Our target is a MazG-like family protein from the Bacillaceae, possibly a single domain of it. The site is a helical surface mixing greasy and charged side chains, and the binder is a nanobody. Every structure and binding effect here is a model's prediction and should not be taken as an experimental finding.

Here is the target: MDMDAFLLRTALDAVESERKRQNEKWGRQRHDYGDWLKILVEEVGEVAQAMQKDMGWGKESDAGNLFEELVHTAAVAVAMAEQVFEQEGLHPGKERDESSKESG

And here is the starting nanobody: QVQLAESGGGLVQAGGSLRLSCAASGRSFSFLNMGWFRQAPGKERDFVAGITYKKGEIYYADSVKGRFTITRDNYKNTLYLQMDSLKPEDTAVYYCKGLAVNPDSYSFRFVWGQGTLVTVSS

Modelled complex:
């Protein structure tokens, strides 16, 4: 294992931490995907704003601020993915039909 | 508010051993990870070893694998780096770094220590 693996795990752990905090603050969120897209785009906008502060355009630069905005953006995508998984109709105990049985 | 302080550096002969400590102090913070980095004169800061707090996974740079051991003591809030079979190319200022989460603001912060010098003589 090396630095790249450490960096990936660090970022993933931060995203998980943010997802847990979102659930503590706002509970279980479900939105139509148009509203999800607006939320995601807003977070991308915050990322862009944090990047521009390093170029002297905005307020005081803070490297932790960019990391935080990127983590927030990823956490929104994770929440969206959770909703997609839930809405695929996967249900504990559901049997697969035989037409999909090609297991590896 | 959270601070990291390294100690244990010094001069040692090649083949020798040193143990570095990184003590965390300050108001209540949780760390998601901590690691050791080093910077030799005129070179970029390099990754040495890291540990994740959630799963306790441990990572080493290839150049130190088998010679260095990272550990932590949760009761003392201290990270350690045991350095064995030291070589002159291990000479560097060693820094600890942590990713902290502020429990009040829920913000992330990078925290670096001040560094401790390790000199390995041939």
């Amino acid at each position: 294992m090396d630095m790249d693996a450490f960096l990936l795990r660090t970022a993933l752990d931060a995203v998980e931490s943010e997802r847990k905090r979102q659930n503590e603050k706002w509970g279980r969120q479900r939105h139509d995907y148009g509203d999800w897209l607006k939320i995601l785009v807003e977070e991308v906008g915050e990322v862009a704003q944090a990047m521009q502060k390093d170029m002297g355009w905005g307020k005081e630069s803070d490297a932790g601020n960019l990391f935080e905005e990127l983590v927030h953006t990823a956490a929104v995508a994770v929440a969206m993915a959770e909703q997609v998984f839930e809405q695929e109709g996967l249900h504990p105990g559901k049997e697969r039909d035989e037409s999909s049985k090609e297991s590896g | 508010q959270v601070q990291l302080a390294e100690s244990g550096g010094g001069l040692v002969q090649a083949g020798g051993s040193l143990r570095l400590s990184c003590a965390a102090s300050g108001r209540s913070f949780s760390f998601l990870n901590m690691g050791w980095f080093r910077q030799a004169p005129g070179k970029e800061r390099d990754f040495v070893a890291g540990i994740t707090y959630k799963k306790g996974e441990i990572y080493y740079a290839d150049s130190v694998k088998g010679r260095f051991t990272i550990t932590r003591d949760n009761y003392k809030n201290t990270l350690y780096l045991q350095m064995d079979s030291l070589k002159p190319e291990d000479t560097a200022v060693y820094y600890c770094k942590g990713l902290a989460v502020n429990p009040d603001s829920y913000s992330f912060r990078f925290v670096w220590g001040q560094g401790t010098l390790v000199t390995v003589s041939s």

We number each chain sequentially, without an antibody scheme. At the start, the binder's N33, F47, T52 and Y59 gather around target F6, while its L99, F108 and F110 meet target F67. Each candidate changes the binder and is compared with the reference, the best design so far.

We begin with N to D at position 33, T to H at 52 and P to R at 103: likely a poorer binder than the reference. In CDR1, D33 keeps the asparagine's contacts with target F6 and T10. In CDR2, H52 adds hydrogen bonds to T10 and the F6 backbone, while position 103 still makes no lasting contact. These contacts don't explain the decline.

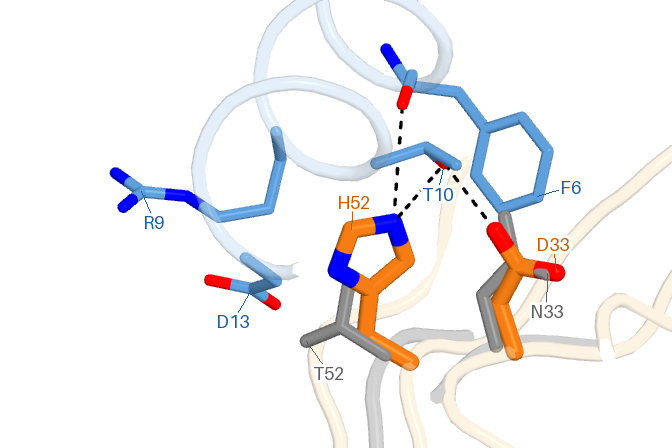
T to H at 52 and N to D at 33 near target F6, R9, T10 and D13, with old side chains gray, new ones orange and target residues blue. Dashes in these pictures mark polar contacts in a single prediction; the discussion ignores those that don't recur across predictions.

The next candidate has N to S at position 33 and K to D at 55, and is predicted to enhance affinity. Serine keeps the hydrogen bond to target T10. Replacing K55 removes a positive charge near target R9, which plausibly helps, although D55 has no steady partner here and the binder's E57 loses its salt bridge to R9. This becomes the reference.

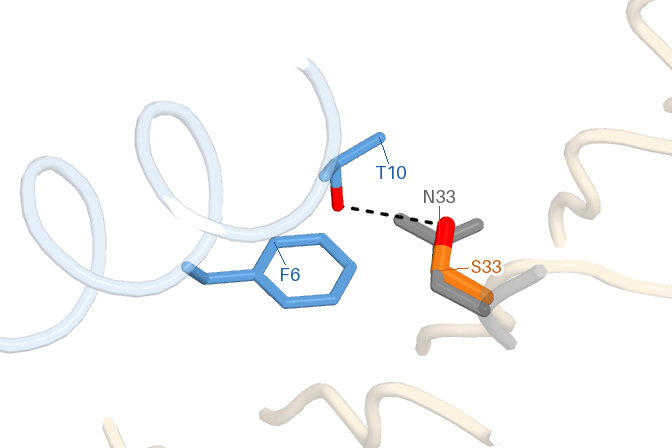
N to S at 33, beside target F6 and T10.

Taken together, L to I at position 32 and F to I at 110 appear to favor binding in the model. Residue 32 shifts from target A14 to D13. In CDR3, I110 keeps target F67 but gives up A63 and G64, and the binder's L99 now reaches T10. Perhaps the branched side chains fit more snugly. Both carry forward.

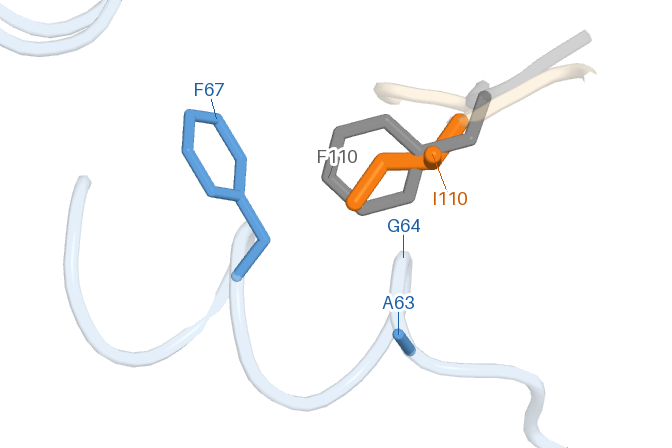
F to I at 110, with target A63, G64 and F67.

Now I to N at position 51, T to F at 52 and Y to K at 106: likely a much poorer binder. Position 51 only grazes target F6 either way. F52 extends to target T10, which the binder's S33 stops packing against, suggesting crowding. K106 stays on target R21 but lacks the tyrosine's hydrogen bond to E24.

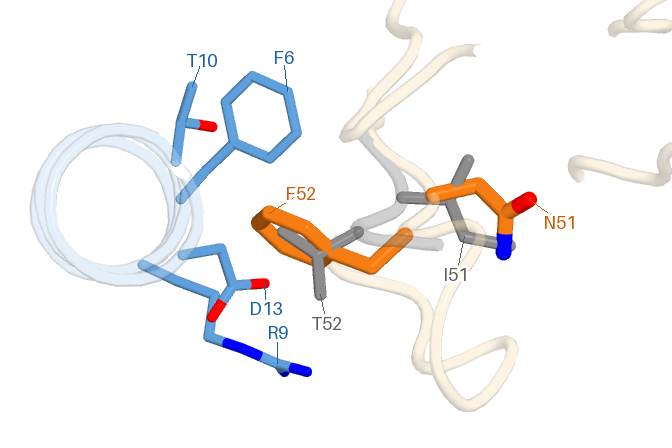
T to F at 52 and I to N at 51, with target F6, R9, T10 and D13.

With G to Q at position 50, Y to N at 59 and L to H at 99, predicted affinity falls sharply. The model cannot place this candidate reliably, so we have no new contacts to read. Previously G50 skimmed target F6, Y59 lay on A5 and F6, and L99 on T10 and F67. Polar replacements may suit these largely greasy patches poorly.

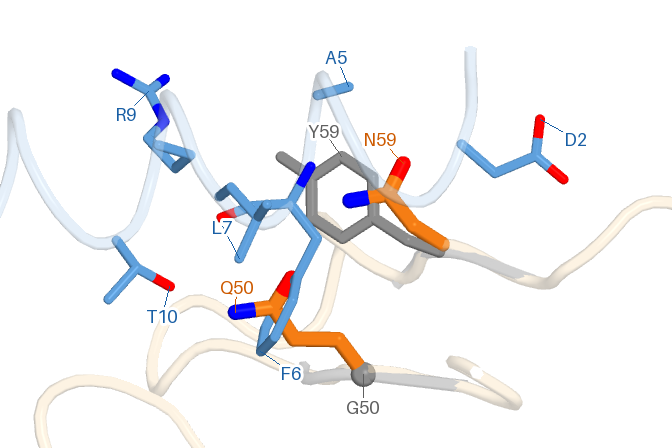
Y to N at 59 and G to Q at 50, laid onto the earlier pose, with target D2, A5, F6, L7, R9 and T10.

As a set, I to V at position 32, T to R at 52 and S to L at 107 appear to disfavor predicted binding. V32 stays on target D13, and 107 remains at the fringe of E68. R52 gains a salt bridge to D13, but leaves F6 and brings its positive charge near target R9, which may outweigh the gain.

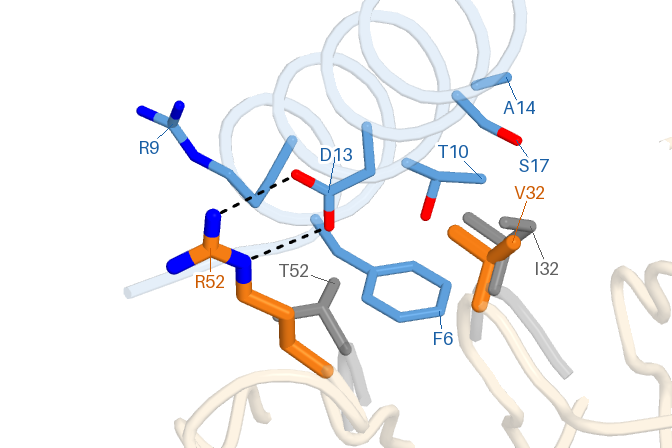
T to R at 52 and I to V at 32, with target F6, R9, T10, D13, A14 and S17.

Next, I to S at position 32 and Y to N at 59: likely far weaker than the reference. Serine lets go of target D13, and N59 touches D2 and F6 but loses A5. Both changes remove hydrophobic surface, a plausible cost that we cannot divide between them.

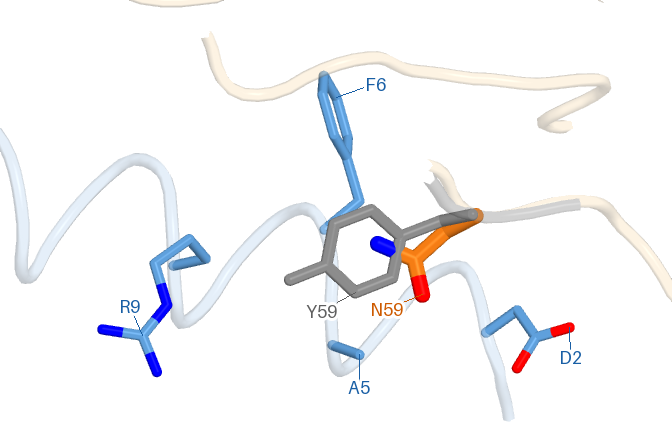
Y to N at 59, with target D2, A5, F6 and R9.

The candidate with G to N at position 35 and Y to N at 106 is computed to be affinity-neutral. N35 closes up against target F6. N106 stays on R21 and trades a hydrogen bond to E24 for bonds to S17 and E18, so the tyrosine looks replaceable. We keep the reference.

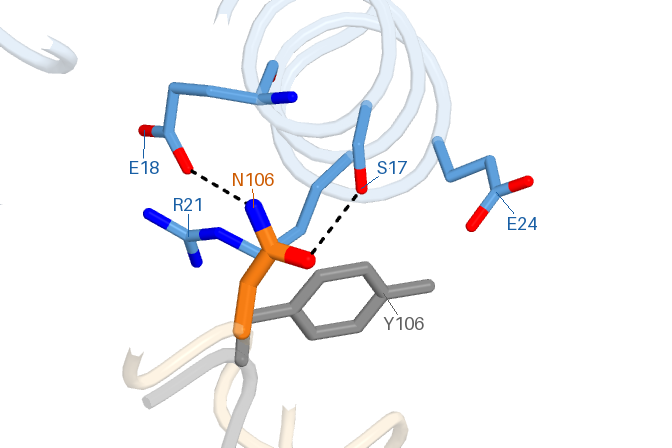
Y to N at 106, with target S17, E18, R21 and E24.

Together, G to I at position 50 and I to V at 51 strongly disfavor binding in the prediction. Both original residues only brushed target F6, and now no dependable pose emerges. The second change is conservative, so I suspect the branched side chain replacing glycine, though nothing isolates it.

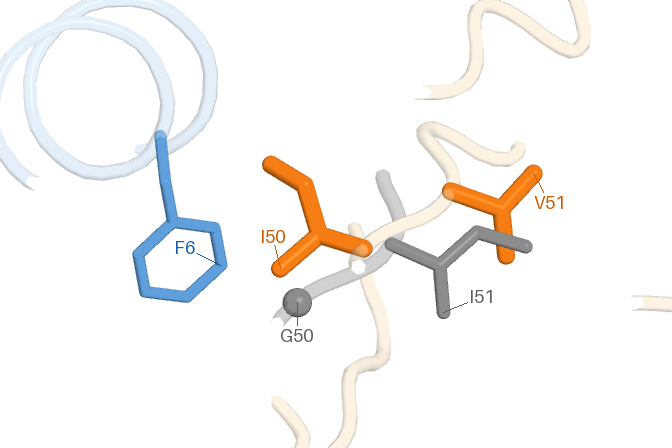
G to I at 50 and I to V at 51, near target F6.

Now I to L at position 32 and S to R at 107: likely on par with the reference, which stays. L32 moves from target D13 back to A14, and R107 forms a salt bridge with E68. That bridge may be worth little at a solvent-exposed edge, or the two changes may cancel.

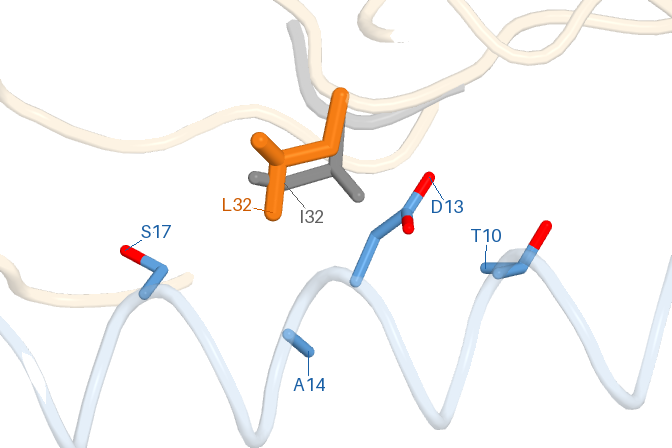
I to L at 32, with target T10, D13, A14 and S17.

For G to F at position 35 and T to D at 52, the prediction is a large loss of affinity. D52 pairs with target R9 but sits near the equally negative D13. F35 presses on target F6 and T10, while the binder's S33 loses its hold on T10, hydrogen bond included. Charge repulsion and crowding could both contribute.

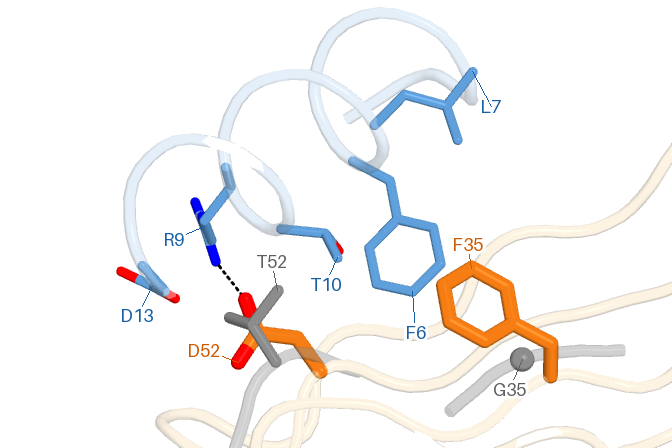
T to D at 52 and G to F at 35, with target F6, L7, R9, T10 and D13.

Taken as a group, Y to W at position 59, L to F at 99 and Y to Q at 106 appear to hurt predicted binding badly. W59 spreads beyond target A5 and F6 to D2 and R9, and F99 keeps T10 and F67. But Q106 drops the bond to target E24, and the binder's F108 loses its backbone hydrogen bond to E68. Larger rings may be nudging the interface out of register.

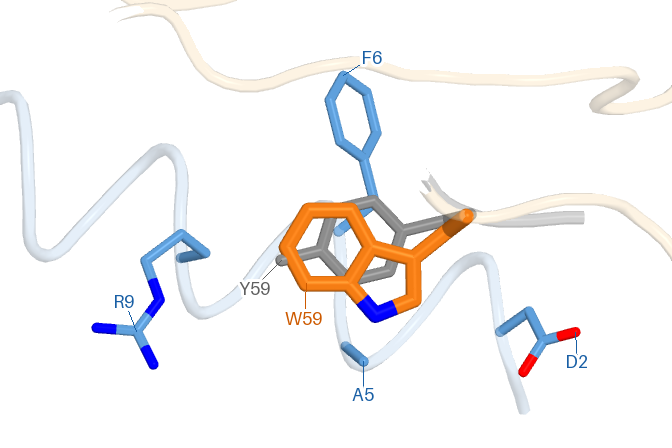
Y to W at 59, with target D2, A5, F6 and R9.

Then I to V at position 32, K to L at 54 and Y to L at 59: likely a much poorer binder. V32 and L59 keep their predecessors' partners, although leucine lacks tyrosine's flat ring. L54 rests on target D13 and E16 but cannot make lysine's salt bridge to E16, and the binder's D55 now lies near D13. This acidic stretch probably prefers a positive neighbor.

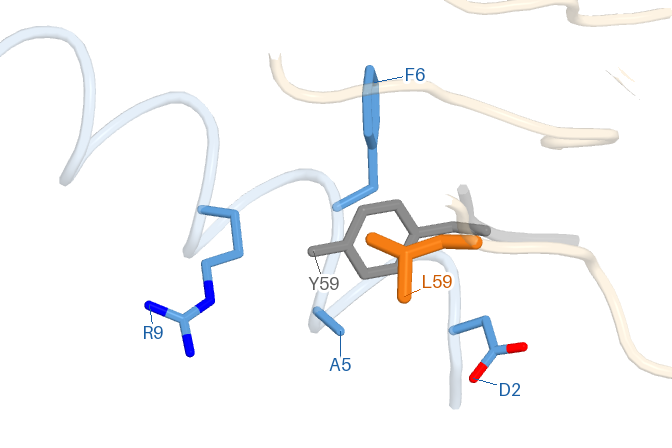
Y to L at 59, with target D2, A5, F6 and R9.

We expect little difference in affinity from T to A at position 52, F to L at 108 and R to I at 109. A52 keeps target R9 and releases F6. L108 loses A14 and F67 but retains V71 and the backbone bond to E68, and I109 gives up a faint touch on target D62. The smaller side chains seem tolerated, and the reference stands.

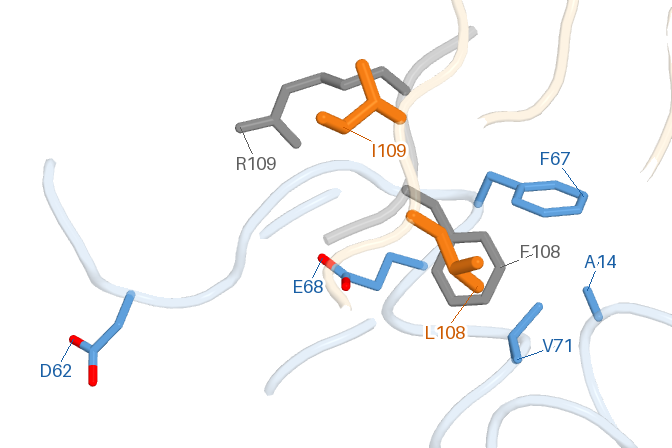
F to L at 108 and R to I at 109, with target A14, D62, F67, E68 and V71.

In combination, T to A at position 52, S to T at 105 and Y to G at 106 appear to favor binding in the model. A52 again touches only target R9, which now also hydrogen-bonds to the binder's Y59. T105 brushes target R21. G106 abandons R21 and E24 for a backbone hydrogen bond to H72, perhaps because glycine lets the loop settle differently. All three enter the reference.

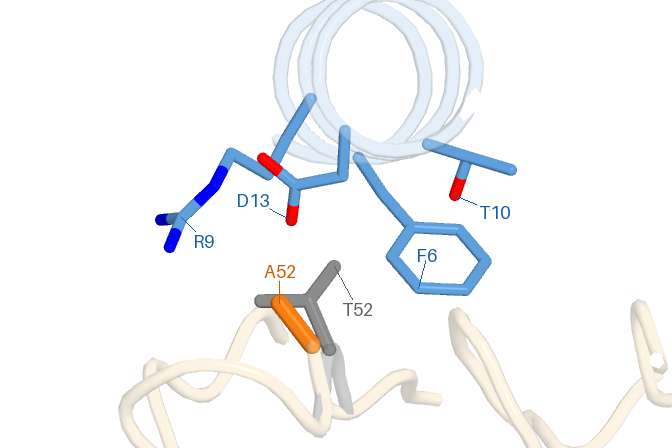
T to A at 52, with target F6, R9, T10 and D13.

Next, I to L at position 32 and G to F at 50: likely weaker than this new reference. L32 keeps target A14 but loses D13. F50 packs against target F6, so a large residue can be placed here, yet the binder's S33 comes away from T10. The ring may gain its contact at a neighbor's expense.

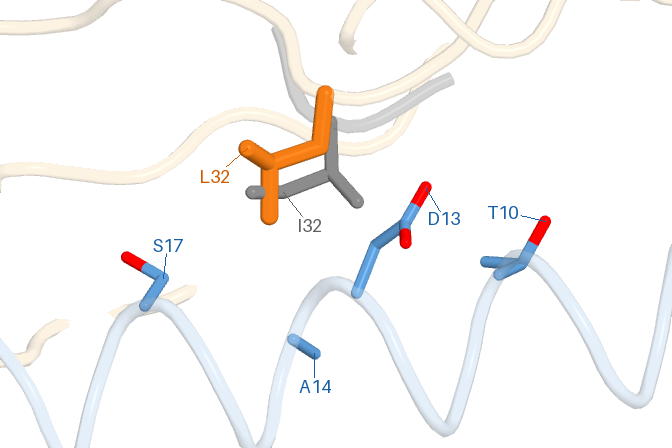
I to L at 32, with target T10, D13, A14 and S17.

The candidate with S to R at position 30 and F to I at 31 is predicted to be affinity-neutral. Neither CDR1 position held the target before. R30 now hydrogen-bonds to target S17 and I31 stays clear, while the binder's Y59 loses its bond to R9. Gain and loss may balance, and we carry neither change forward.

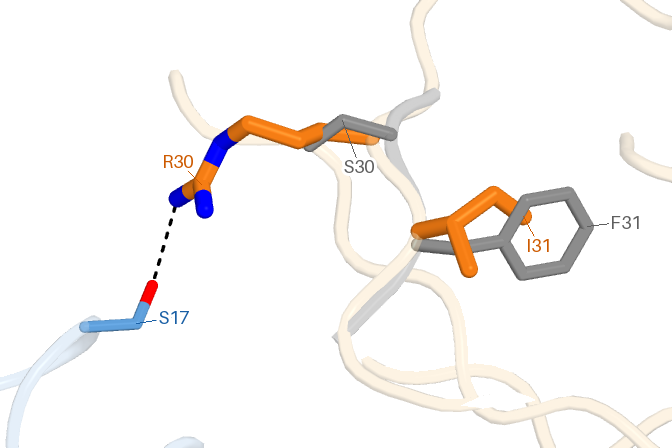
S to R at 30 and F to I at 31, near target S17.

Taken together, G to R at position 50, Y to T at 59 and L to Y at 99 strongly disfavor modelled binding. No trustworthy pose comes back. The changes put a long, charged side chain beside target F6, remove the ring that covered D2, A5, F6 and R9, and add bulk by T10 and F67. Any of these could be responsible.

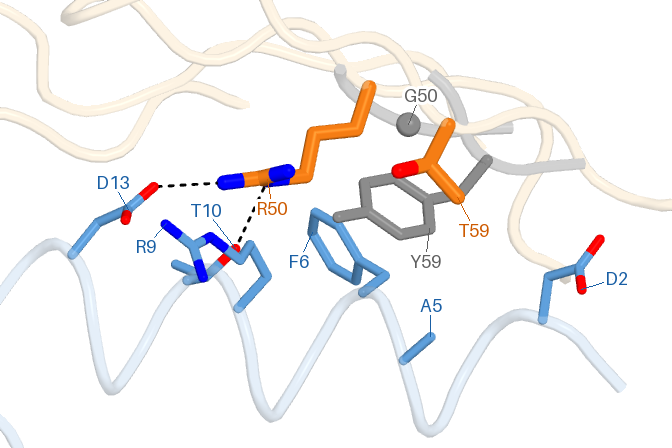
Y to T at 59 and G to R at 50, with target D2, A5, F6, R9, T10 and D13.

The best design, then, carries I32, S33, A52, D55, T105, G106 and I110. It is predicted to bind far better than the start, with a confidently modelled interface.

Here is its sequence: QVQLAESGGGLVQAGGSLRLSCAASGRSFSFISMGWFRQAPGKERDFVAGIAYKDGEIYYADSVKGRFTITRDNYKNTLYLQMDSLKPEDTAVYYCKGLAVNPDTGSFRIVWGQGTLVTVSS

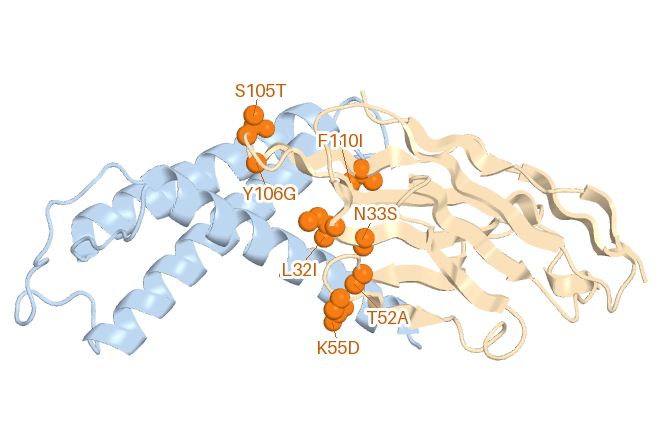
The final complex, with the target pale blue, the binder pale orange and the side chains that differ from the start as orange spheres.

So what does this target want? The changes came in groups, so these preferences are inferences. The predictions favor hydrophobic cover for two patches: the binder's F47 and Y59 around target F6, and its L99, F108 and I110 around target F67, with I32 against target D13 and A14. They favor a small hydrogen-bonding residue at 33 for target T10, alanine or threonine at 52, and CDR3 backbone bonds from 106 and 108 to target H72 and E68. For charge, they favor K54 opposite target E16 and D55 opposite target R9, both salt bridges in the final model.

They argue against bulk or charge at 52, replacing G50, Y59 or L99, and a large ring at 35. And they give little reason to chase extra polar contacts at the rim, since the candidates with arginine at 30 or 107 are predicted to bind no better.